Researcher: The target is the acid stress protein IbaG from Buchnera aphidicola: MQLDKIQNTIKNQLNLKKVLISNHNNHFLITAIGNSFIGMNSLKRQKSIYKILMPYFLTKEIHAVQIQAYTVSEWDQKKFNEK

The starting nanobody, numbered sequentially like the target, is: QVQLQESGGGLVQAGGSLRLSCAASGGSISKYDIAWFRQAPGKAREFAAGIYTLVDVTDYEDSVKGRFTISRDNAKNTMYLQMNSLKPEDTAVYYCAAGPKLTFTRVSEESDFEYWGKGTQVTVSS

In silico complex, binder last:
Amino acid sequence: MQLDKIQNTIKNQLNLKKVLISNHNNHFLITAIGNSFIGMNSLKRQKSIYKILMPYFLTKEIHAVQIQAYTVSEWDQKKFNEK
Amino acid sequence: QVQLQESGGGLVQAGGSLRLSCAASGGSISKYDIAWFRQAPGKAREFAAGIYTLVDVTDYEDSVKGRFTISRDNAKNTMYLQMNSLKPEDTAVYYCAAGPKLTFTRVSEESDFEYWGKGTQVTVSS
């Protein structure tokens, strides 16, 4: 499975600034950053990504995902606080 | 805890149709992914059809695709399996399944589901 292809698909379909994917023991952590999420609650953001990923669930390429979705400012604040 | 009860099974001739129902109590099916499984004599219980509730996406095992339709009525707290163009190979005990609570997880294997009905027999004669 080509993670770069999946990253680009999510980024382009949702018009996001950045998408990061990591894989740990068949569980995927997806971090998505972009201002298309402004005005959306966390669940709505996660559902938009989950819907794009459905073909990979149906082909059994993905078993489970954890989705973290941020606006640009939310992401910048998170990085600042982790310092 | 959610309890599930199937109905609508029976004997039907090949080419016929049946509609299975699965009534839920103790919780709302709108909070779970849902599925139908079937177990033919001497075989493992296998996925037939399911709904990914968060995104309202259906999935079907290849041998039933185009012939079976899964659906639900949240107001009646009931899920359904419409089975058309039935074949002798469709003979099995059919089980409805739900849960766990909504997650971002594939729902196509027996281990993906927490709640199960007791099953209803469908027999298709040639």

Modeller: All structures and binding effects here are computed; none of these binders has been made or tested.

Researcher: With the starting nanobody as the reference, what is the net effect of Asp112→Leu in CDR3?

Modeller: A large predicted gain, making this candidate the reference. Asp112 only grazes target His63, and leucine has no steady contact. Elsewhere, binder Leu54 picks up target Leu43, and target Leu58 switches partners from binder Tyr52 to Val57. Binder Arg106 loses a hydrogen bond to the target's Ile62 backbone. These shifts don't clearly explain the gain.

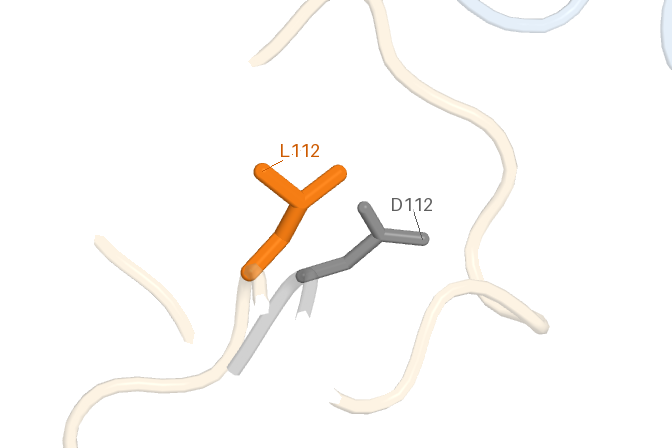
Asp112→Leu, with the old binder laid onto the new pose: old side chain gray, new orange, and target residues, blue in other close-ups, too distant to draw. Dashes in these pictures mark polar contacts in a single prediction; the description keeps to bonds found in a majority of the models.

Researcher: Does Leu54→Tyr in CDR2 make a stronger binder or a weaker one?

Modeller: A much weaker one, by prediction. Leu54 rests against target Leu43, Lys47 and Tyr50, a helical surface offering nonpolar contact. With tyrosine, the binder has no reliable placement, perhaps because the rigid ring cannot reproduce leucine's fit.

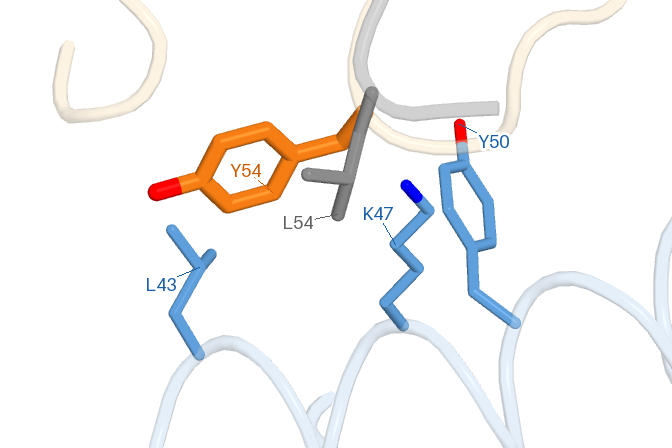
Leu54→Tyr laid onto the earlier pose, near target Leu43, Lys47 and Tyr50.

Researcher: Is Arg106→Leu in CDR3 predicted to be the better binder?

Modeller: No, it is predicted to be far worse. Leucine keeps arginine's packing against target Phe57, Lys60 and His63, and the backbone hydrogen bond with His63. But its side chain cannot make arginine's other hydrogen bond to His63, and binder Val57 loses target Leu58. Nonpolar packing alone seems insufficient here.

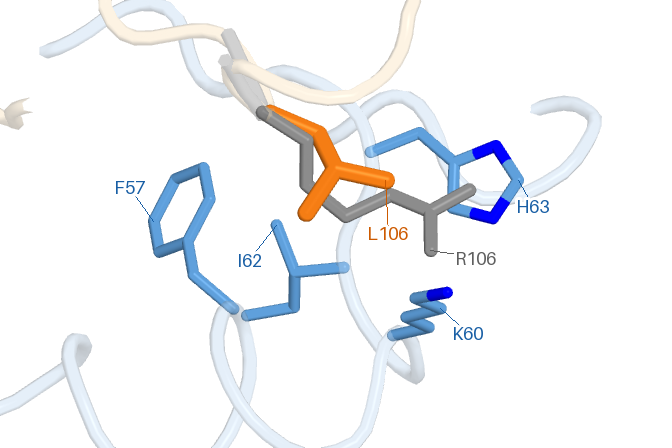
Arg106→Leu beside target Phe57, Lys60, Ile62 and His63.

Researcher: Does Thr105→Ser, also in CDR3, make the binder less sticky?

Modeller: Yes, far less in the prediction. Thr105 sits against Ala64 on a target strand, and the serine candidate finds no convincing pose. Serine keeps the hydroxyl but lacks the methyl group, which may supply packing and steady the backbone.

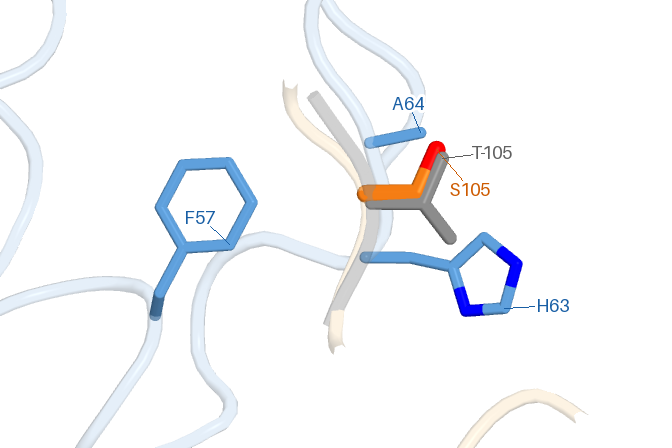
Thr105→Ser beside target Phe57, His63 and Ala64.

Researcher: Which way do Leu54→Tyr and Arg106→Leu together push binding?

Modeller: Sharply downward, as modelled. The pair alters both the CDR2 contact with target Leu43, Lys47 and Tyr50 and the CDR3 contact around His63, leaving no dependable pose. Each mutation is unfavorable alone, and neither rescues the other.

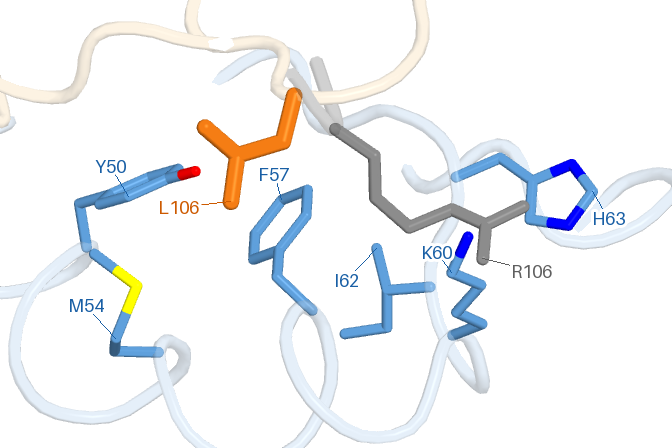
Arg106→Leu from this pair, with target Tyr50, Met54, Phe57, Lys60, Ile62 and His63.

Researcher: What is the net effect of Lys101→Asp with Arg106→Leu?

Modeller: A large predicted loss. Lys101 in CDR3 has no steady target contact, while Arg106 hydrogen-bonds to target His63. With both replaced, the binder's position is uncertain. Arg106→Leu is costly by itself, so this says little about Asp101.

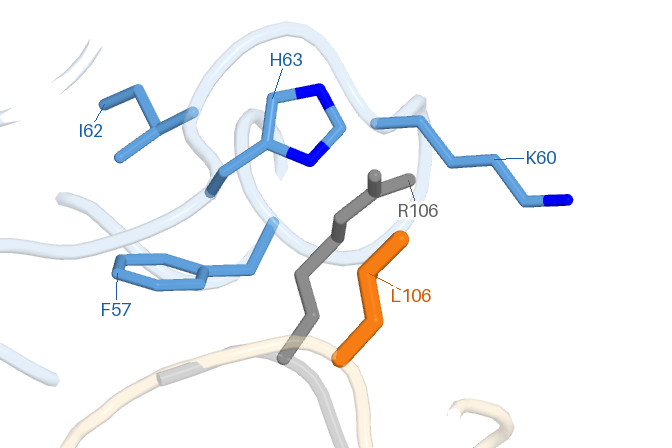
Arg106→Leu from this pair, near target Phe57, Lys60, Ile62 and His63.

Researcher: Is Thr105→Tyr stronger or weaker than the reference?

Modeller: Much weaker in the model. Threonine's contact with target Ala64 gives way to an unresolved pose. Since smaller serine also fares badly, I infer that the position needs threonine's compact, branched shape.

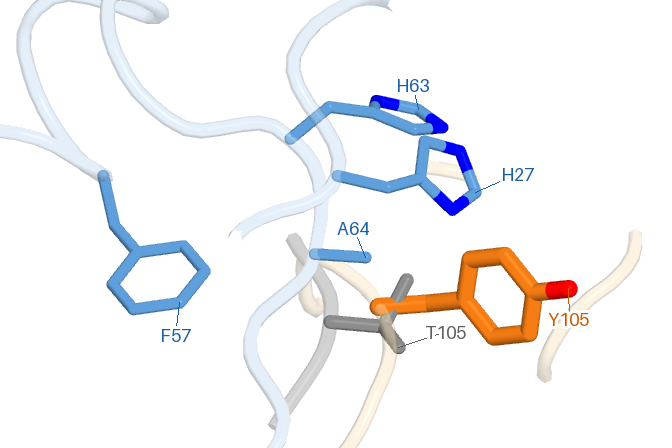
Thr105→Tyr with target His27, Phe57, His63 and Ala64.

Researcher: Do Leu54→Met and Arg106→Lys give a better binder?

Modeller: No, the prediction is far worse, with no trustworthy pose. Methionine stays hydrophobic but lacks the branch leucine presents near target Tyr50. Lysine stays positive but lacks the flat guanidinium group arginine offers near target His63. Either change could be responsible.

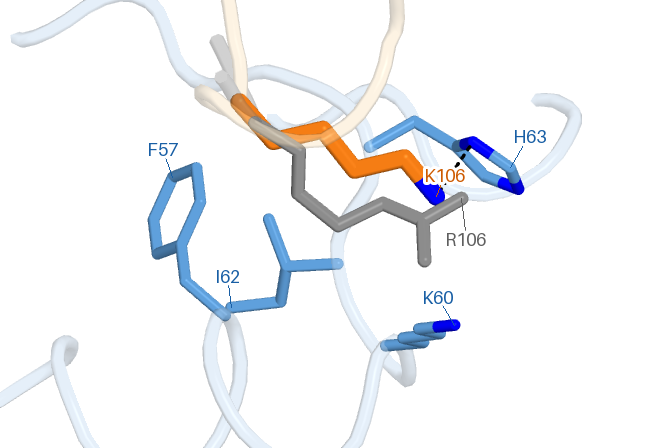
Arg106→Lys from this pair, near target Phe57, Lys60, Ile62 and His63.

Researcher: Is the binder less sticky with Leu54→Ile?

Modeller: Yes, it is expected to be much less so, and it has no settled placement. Isoleucine matches leucine's size but branches closer to the backbone. Together with the tyrosine result, this suggests that the site by target Leu43, Lys47 and Tyr50 depends on exact shape.

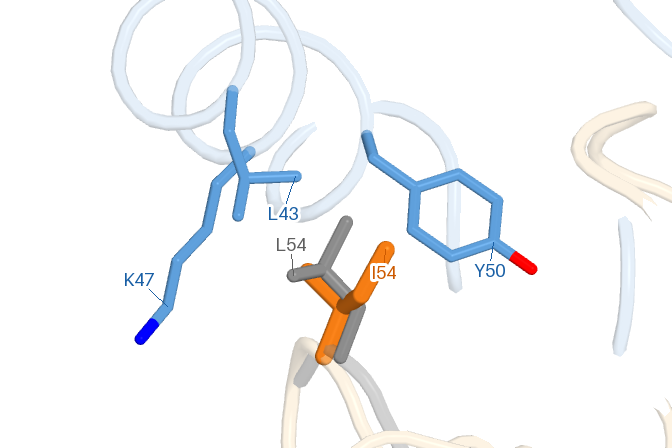
Leu54→Ile beside target Leu43, Lys47 and Tyr50.

Researcher: In which direction does Val57→Leu in CDR2 move binding?

Modeller: Steeply down, according to the prediction. Valine lies against the target's hydrophobic Met54 and Leu58. Leucine has similar chemistry, yet yields no credible pose, so valine's short, branched form may matter.

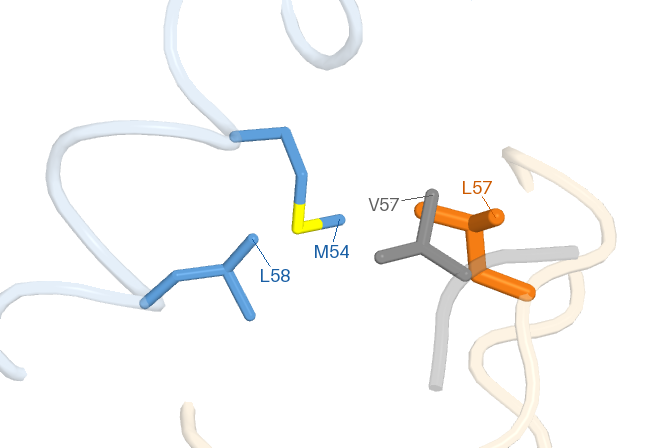
Val57→Leu beside target Met54 and Leu58.

Researcher: And the net effect of Val57→Tyr?

Modeller: A predicted loss, though smaller than with leucine. Tyrosine still contacts target Met54 and Leu58, so a large residue can be accommodated. The contacts don't explain why it falls short of valine.

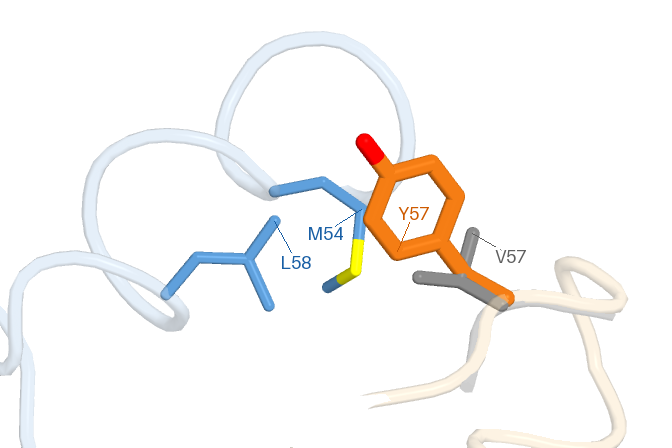
Val57→Tyr beside target Met54 and Leu58.

Researcher: Does Val55→Gly in CDR2 strengthen or weaken the binder?

Modeller: It is predicted to weaken it greatly. Val55 nestles against target Tyr50, Lys51 and Met54, and with glycine no clear pose emerges. Removing the side chain probably both empties that hydrophobic contact and loosens the loop.

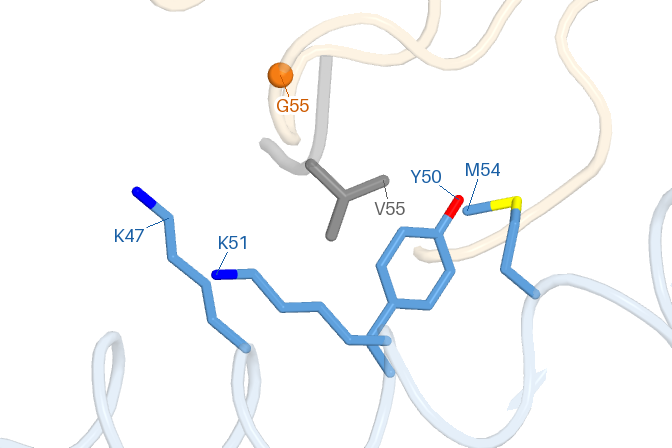
Val55→Gly with target Lys47, Tyr50, Lys51 and Met54.

Researcher: Is Thr103→Lys in CDR3 expected to be the better binder?

Modeller: Yes, it is predicted to be better, and it becomes the reference, keeping Leu112. Thr103 has no steady target contact, whereas the longer lysine just brushes target Gln46 and Val65. That reach may help, but such faint contacts are an uncertain explanation.

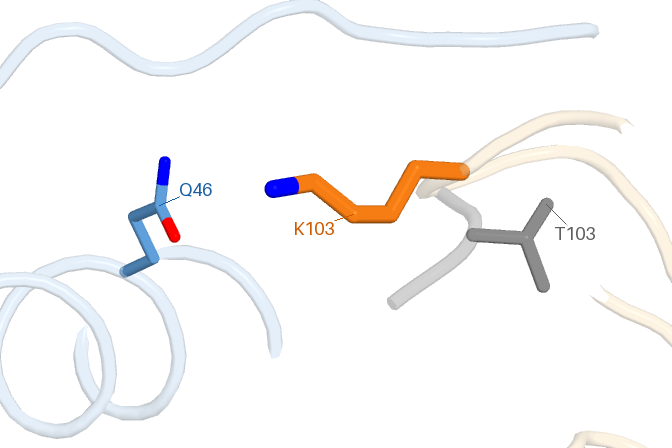
Thr103→Lys near target Gln46.

Researcher: Do Thr105→Met and Glu109→Leu, both in CDR3, reduce stickiness?

Modeller: Yes, greatly, in the prediction. In the reference, Thr105 touches target Ala64 and Glu109 lies against His63. Making both residues hydrophobic leaves the binder without a reliable pose. The earlier results at position 105 cast suspicion on methionine, but the two effects cannot be separated.

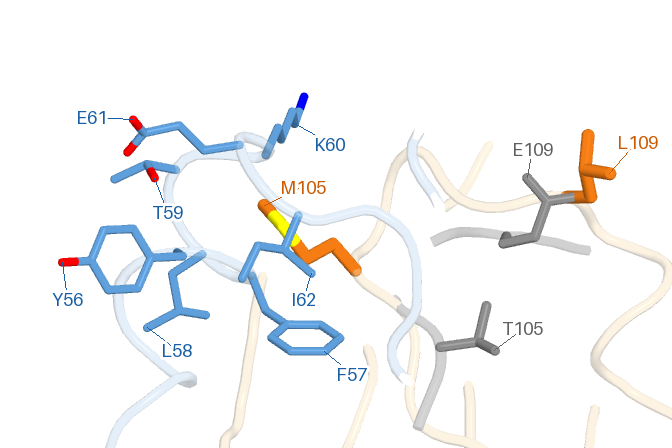
Thr105→Met and Glu109→Leu laid onto the earlier pose, with target residues Tyr56 through Ile62.

Researcher: Where does Tyr52→Phe in CDR2 take binding?

Modeller: Far downward, as computed. Tyr52 leans on target Met54 and Phe57. Phenylalanine keeps the ring, yet the complex no longer takes a definite shape. The hydroxyl has no predicted hydrogen bond to the target, so the contacts don't explain this; it might support the binder's own loops.

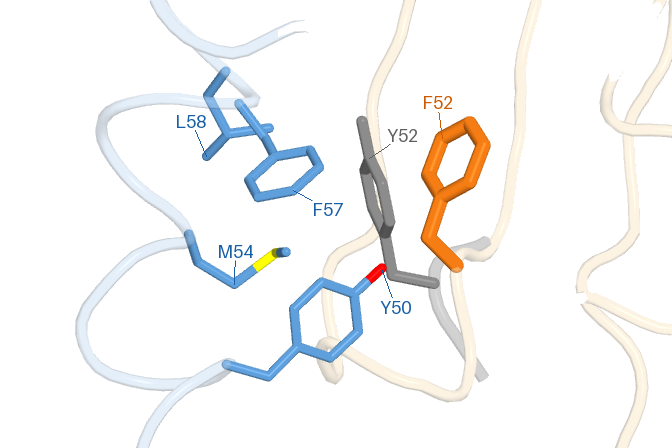
Tyr52→Phe laid onto the earlier pose, with target Tyr50, Met54, Phe57 and Leu58.

Researcher: What is the net effect of Thr105→Ser now that the reference carries Lys103?

Modeller: A predicted loss, milder than before. Serine has a pose here, but only skims target Tyr50, Phe57, His63 and Ala64, where threonine sits firmly against Ala64. That again points to the methyl group's value.

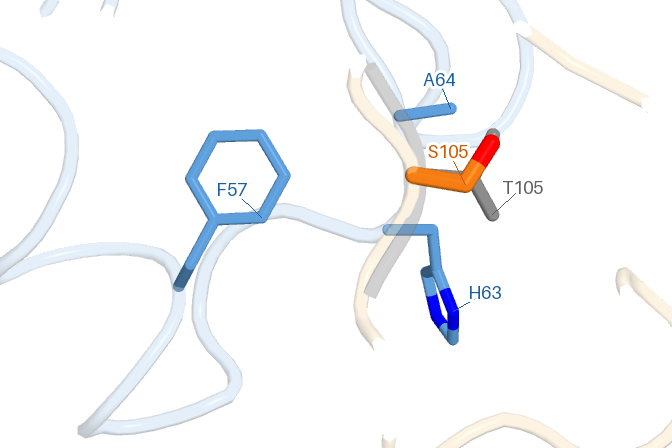
Thr105→Ser in the Lys103 background, beside target Phe57, His63 and Ala64.

Researcher: Is Arg106→Thr a stronger binder or a weaker one?

Modeller: Far weaker by prediction, with its placement in doubt. In this reference, Arg106 lies against target Phe57, Lys60 and His63, and hydrogen-bonds to His63 and the Lys60 backbone. Threonine is polar but probably too short to span those partners. Like leucine, it lacks arginine's combination of reach and hydrogen-bond donors.

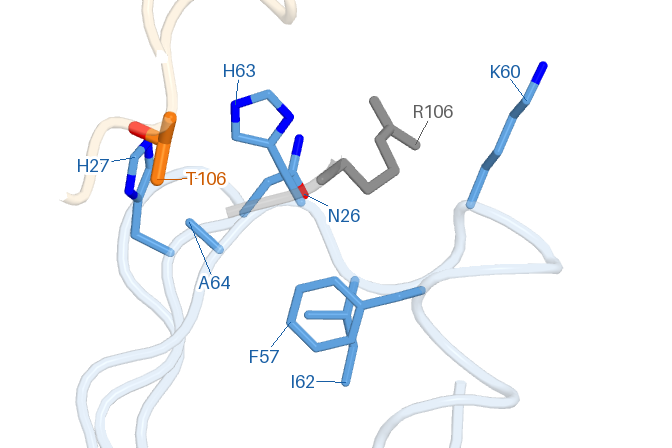
Arg106→Thr laid onto the earlier pose, with target residues including Phe57, Lys60, Ile62 and His63.

Researcher: Do Lys101→Asp and Glu109→Asp make a better binder?

Modeller: Yes, they are predicted to, and both join the reference. Position 101 still has no steady target contact. Asp109 keeps glutamate's packing against target His63 and adds a hydrogen bond to it, while binder Leu102 gains contact with target Leu43. The shorter side chain may place its carboxylate better, but neither mutation is isolated, so the credit belongs to the pair.

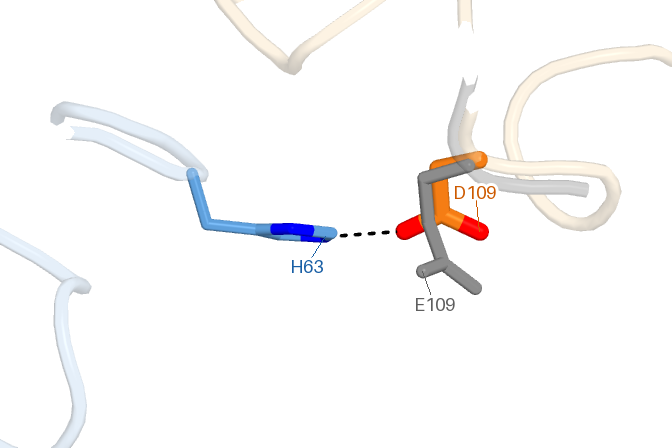
Glu109→Asp from this pair, beside target His63.

Researcher: Does the binder become less sticky with Leu102→Gly and Arg106→Leu?

Modeller: Yes, the modelled drop is large. Glycine gives up the contact with target Leu43. Leu106 touches target Phe57, Lys60 and His63 and keeps the backbone bond with His63, but loses arginine's other hydrogen bonds to His63 and the Lys60 backbone. Binder Val57 also loses target Leu58, and Asp109 its packing on His63. Since Arg106→Leu is unfavorable alone in an earlier reference, glycine's share is unknown.

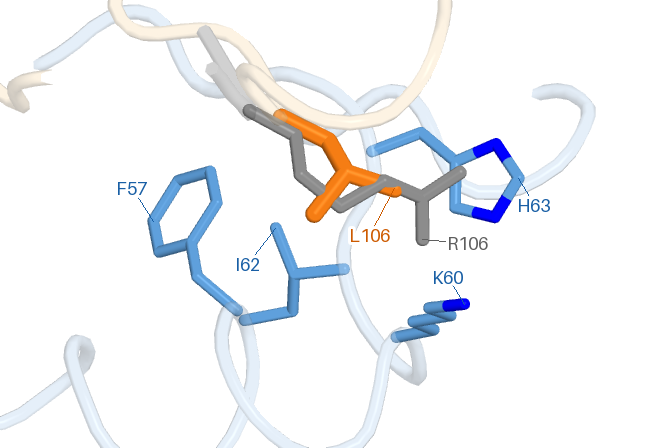
Arg106→Leu from this pair, with target Phe57, Lys60, Ile62 and His63.

Researcher: Which design is best overall?

Modeller: The one carrying Lys101→Asp, Thr103→Lys, Glu109→Asp and Asp112→Leu, all in CDR3. It is predicted to bind far better than the start, with a confidently modelled interface.

Its sequence is: QVQLQESGGGLVQAGGSLRLSCAASGGSISKYDIAWFRQAPGKAREFAAGIYTLVDVTDYEDSVKGRFTISRDNAKNTMYLQMNSLKPEDTAVYYCAAGPDLKFTRVSDESLFEYWGKGTQVTVSS

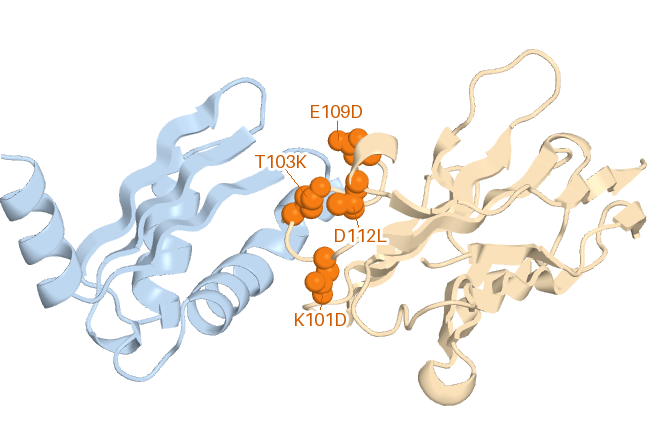
The final complex, target pale blue and binder pale orange, with side chains that differ from the start as orange spheres.

Researcher: So what does this target want from a binder?

Modeller: On the target's helical surface, the predictions favor closely fitted, largely nonpolar side chains in CDR2. That means binder Tyr52 against target Met54 and Phe57, Leu54 against Lys47 and Tyr50, Val55 against Tyr50, Lys51 and Met54, and Val57 against Met54 and Leu58.

Along the target's strand and adjoining loop, they favor backbone pairing and well-placed polar groups from CDR3. Binder Phe104, which no candidate varies, contacts target Gln46, Tyr50 and Val65 and pairs with the Val65 backbone. Position 105 prefers compact threonine against target Ala64. Position 106 prefers arginine, hydrogen-bonding to target His63 and the Lys60 backbone. The best design also has Asp109 bonded to target His63 and Leu102 against Leu43.

The predictions argue against removing Val55's side chain, replacing Arg106, or reshaping positions 52, 54, 57 and 105, even with close chemical relatives. The predicted gains come from CDR3 positions at the margins of the interface, with that core left intact.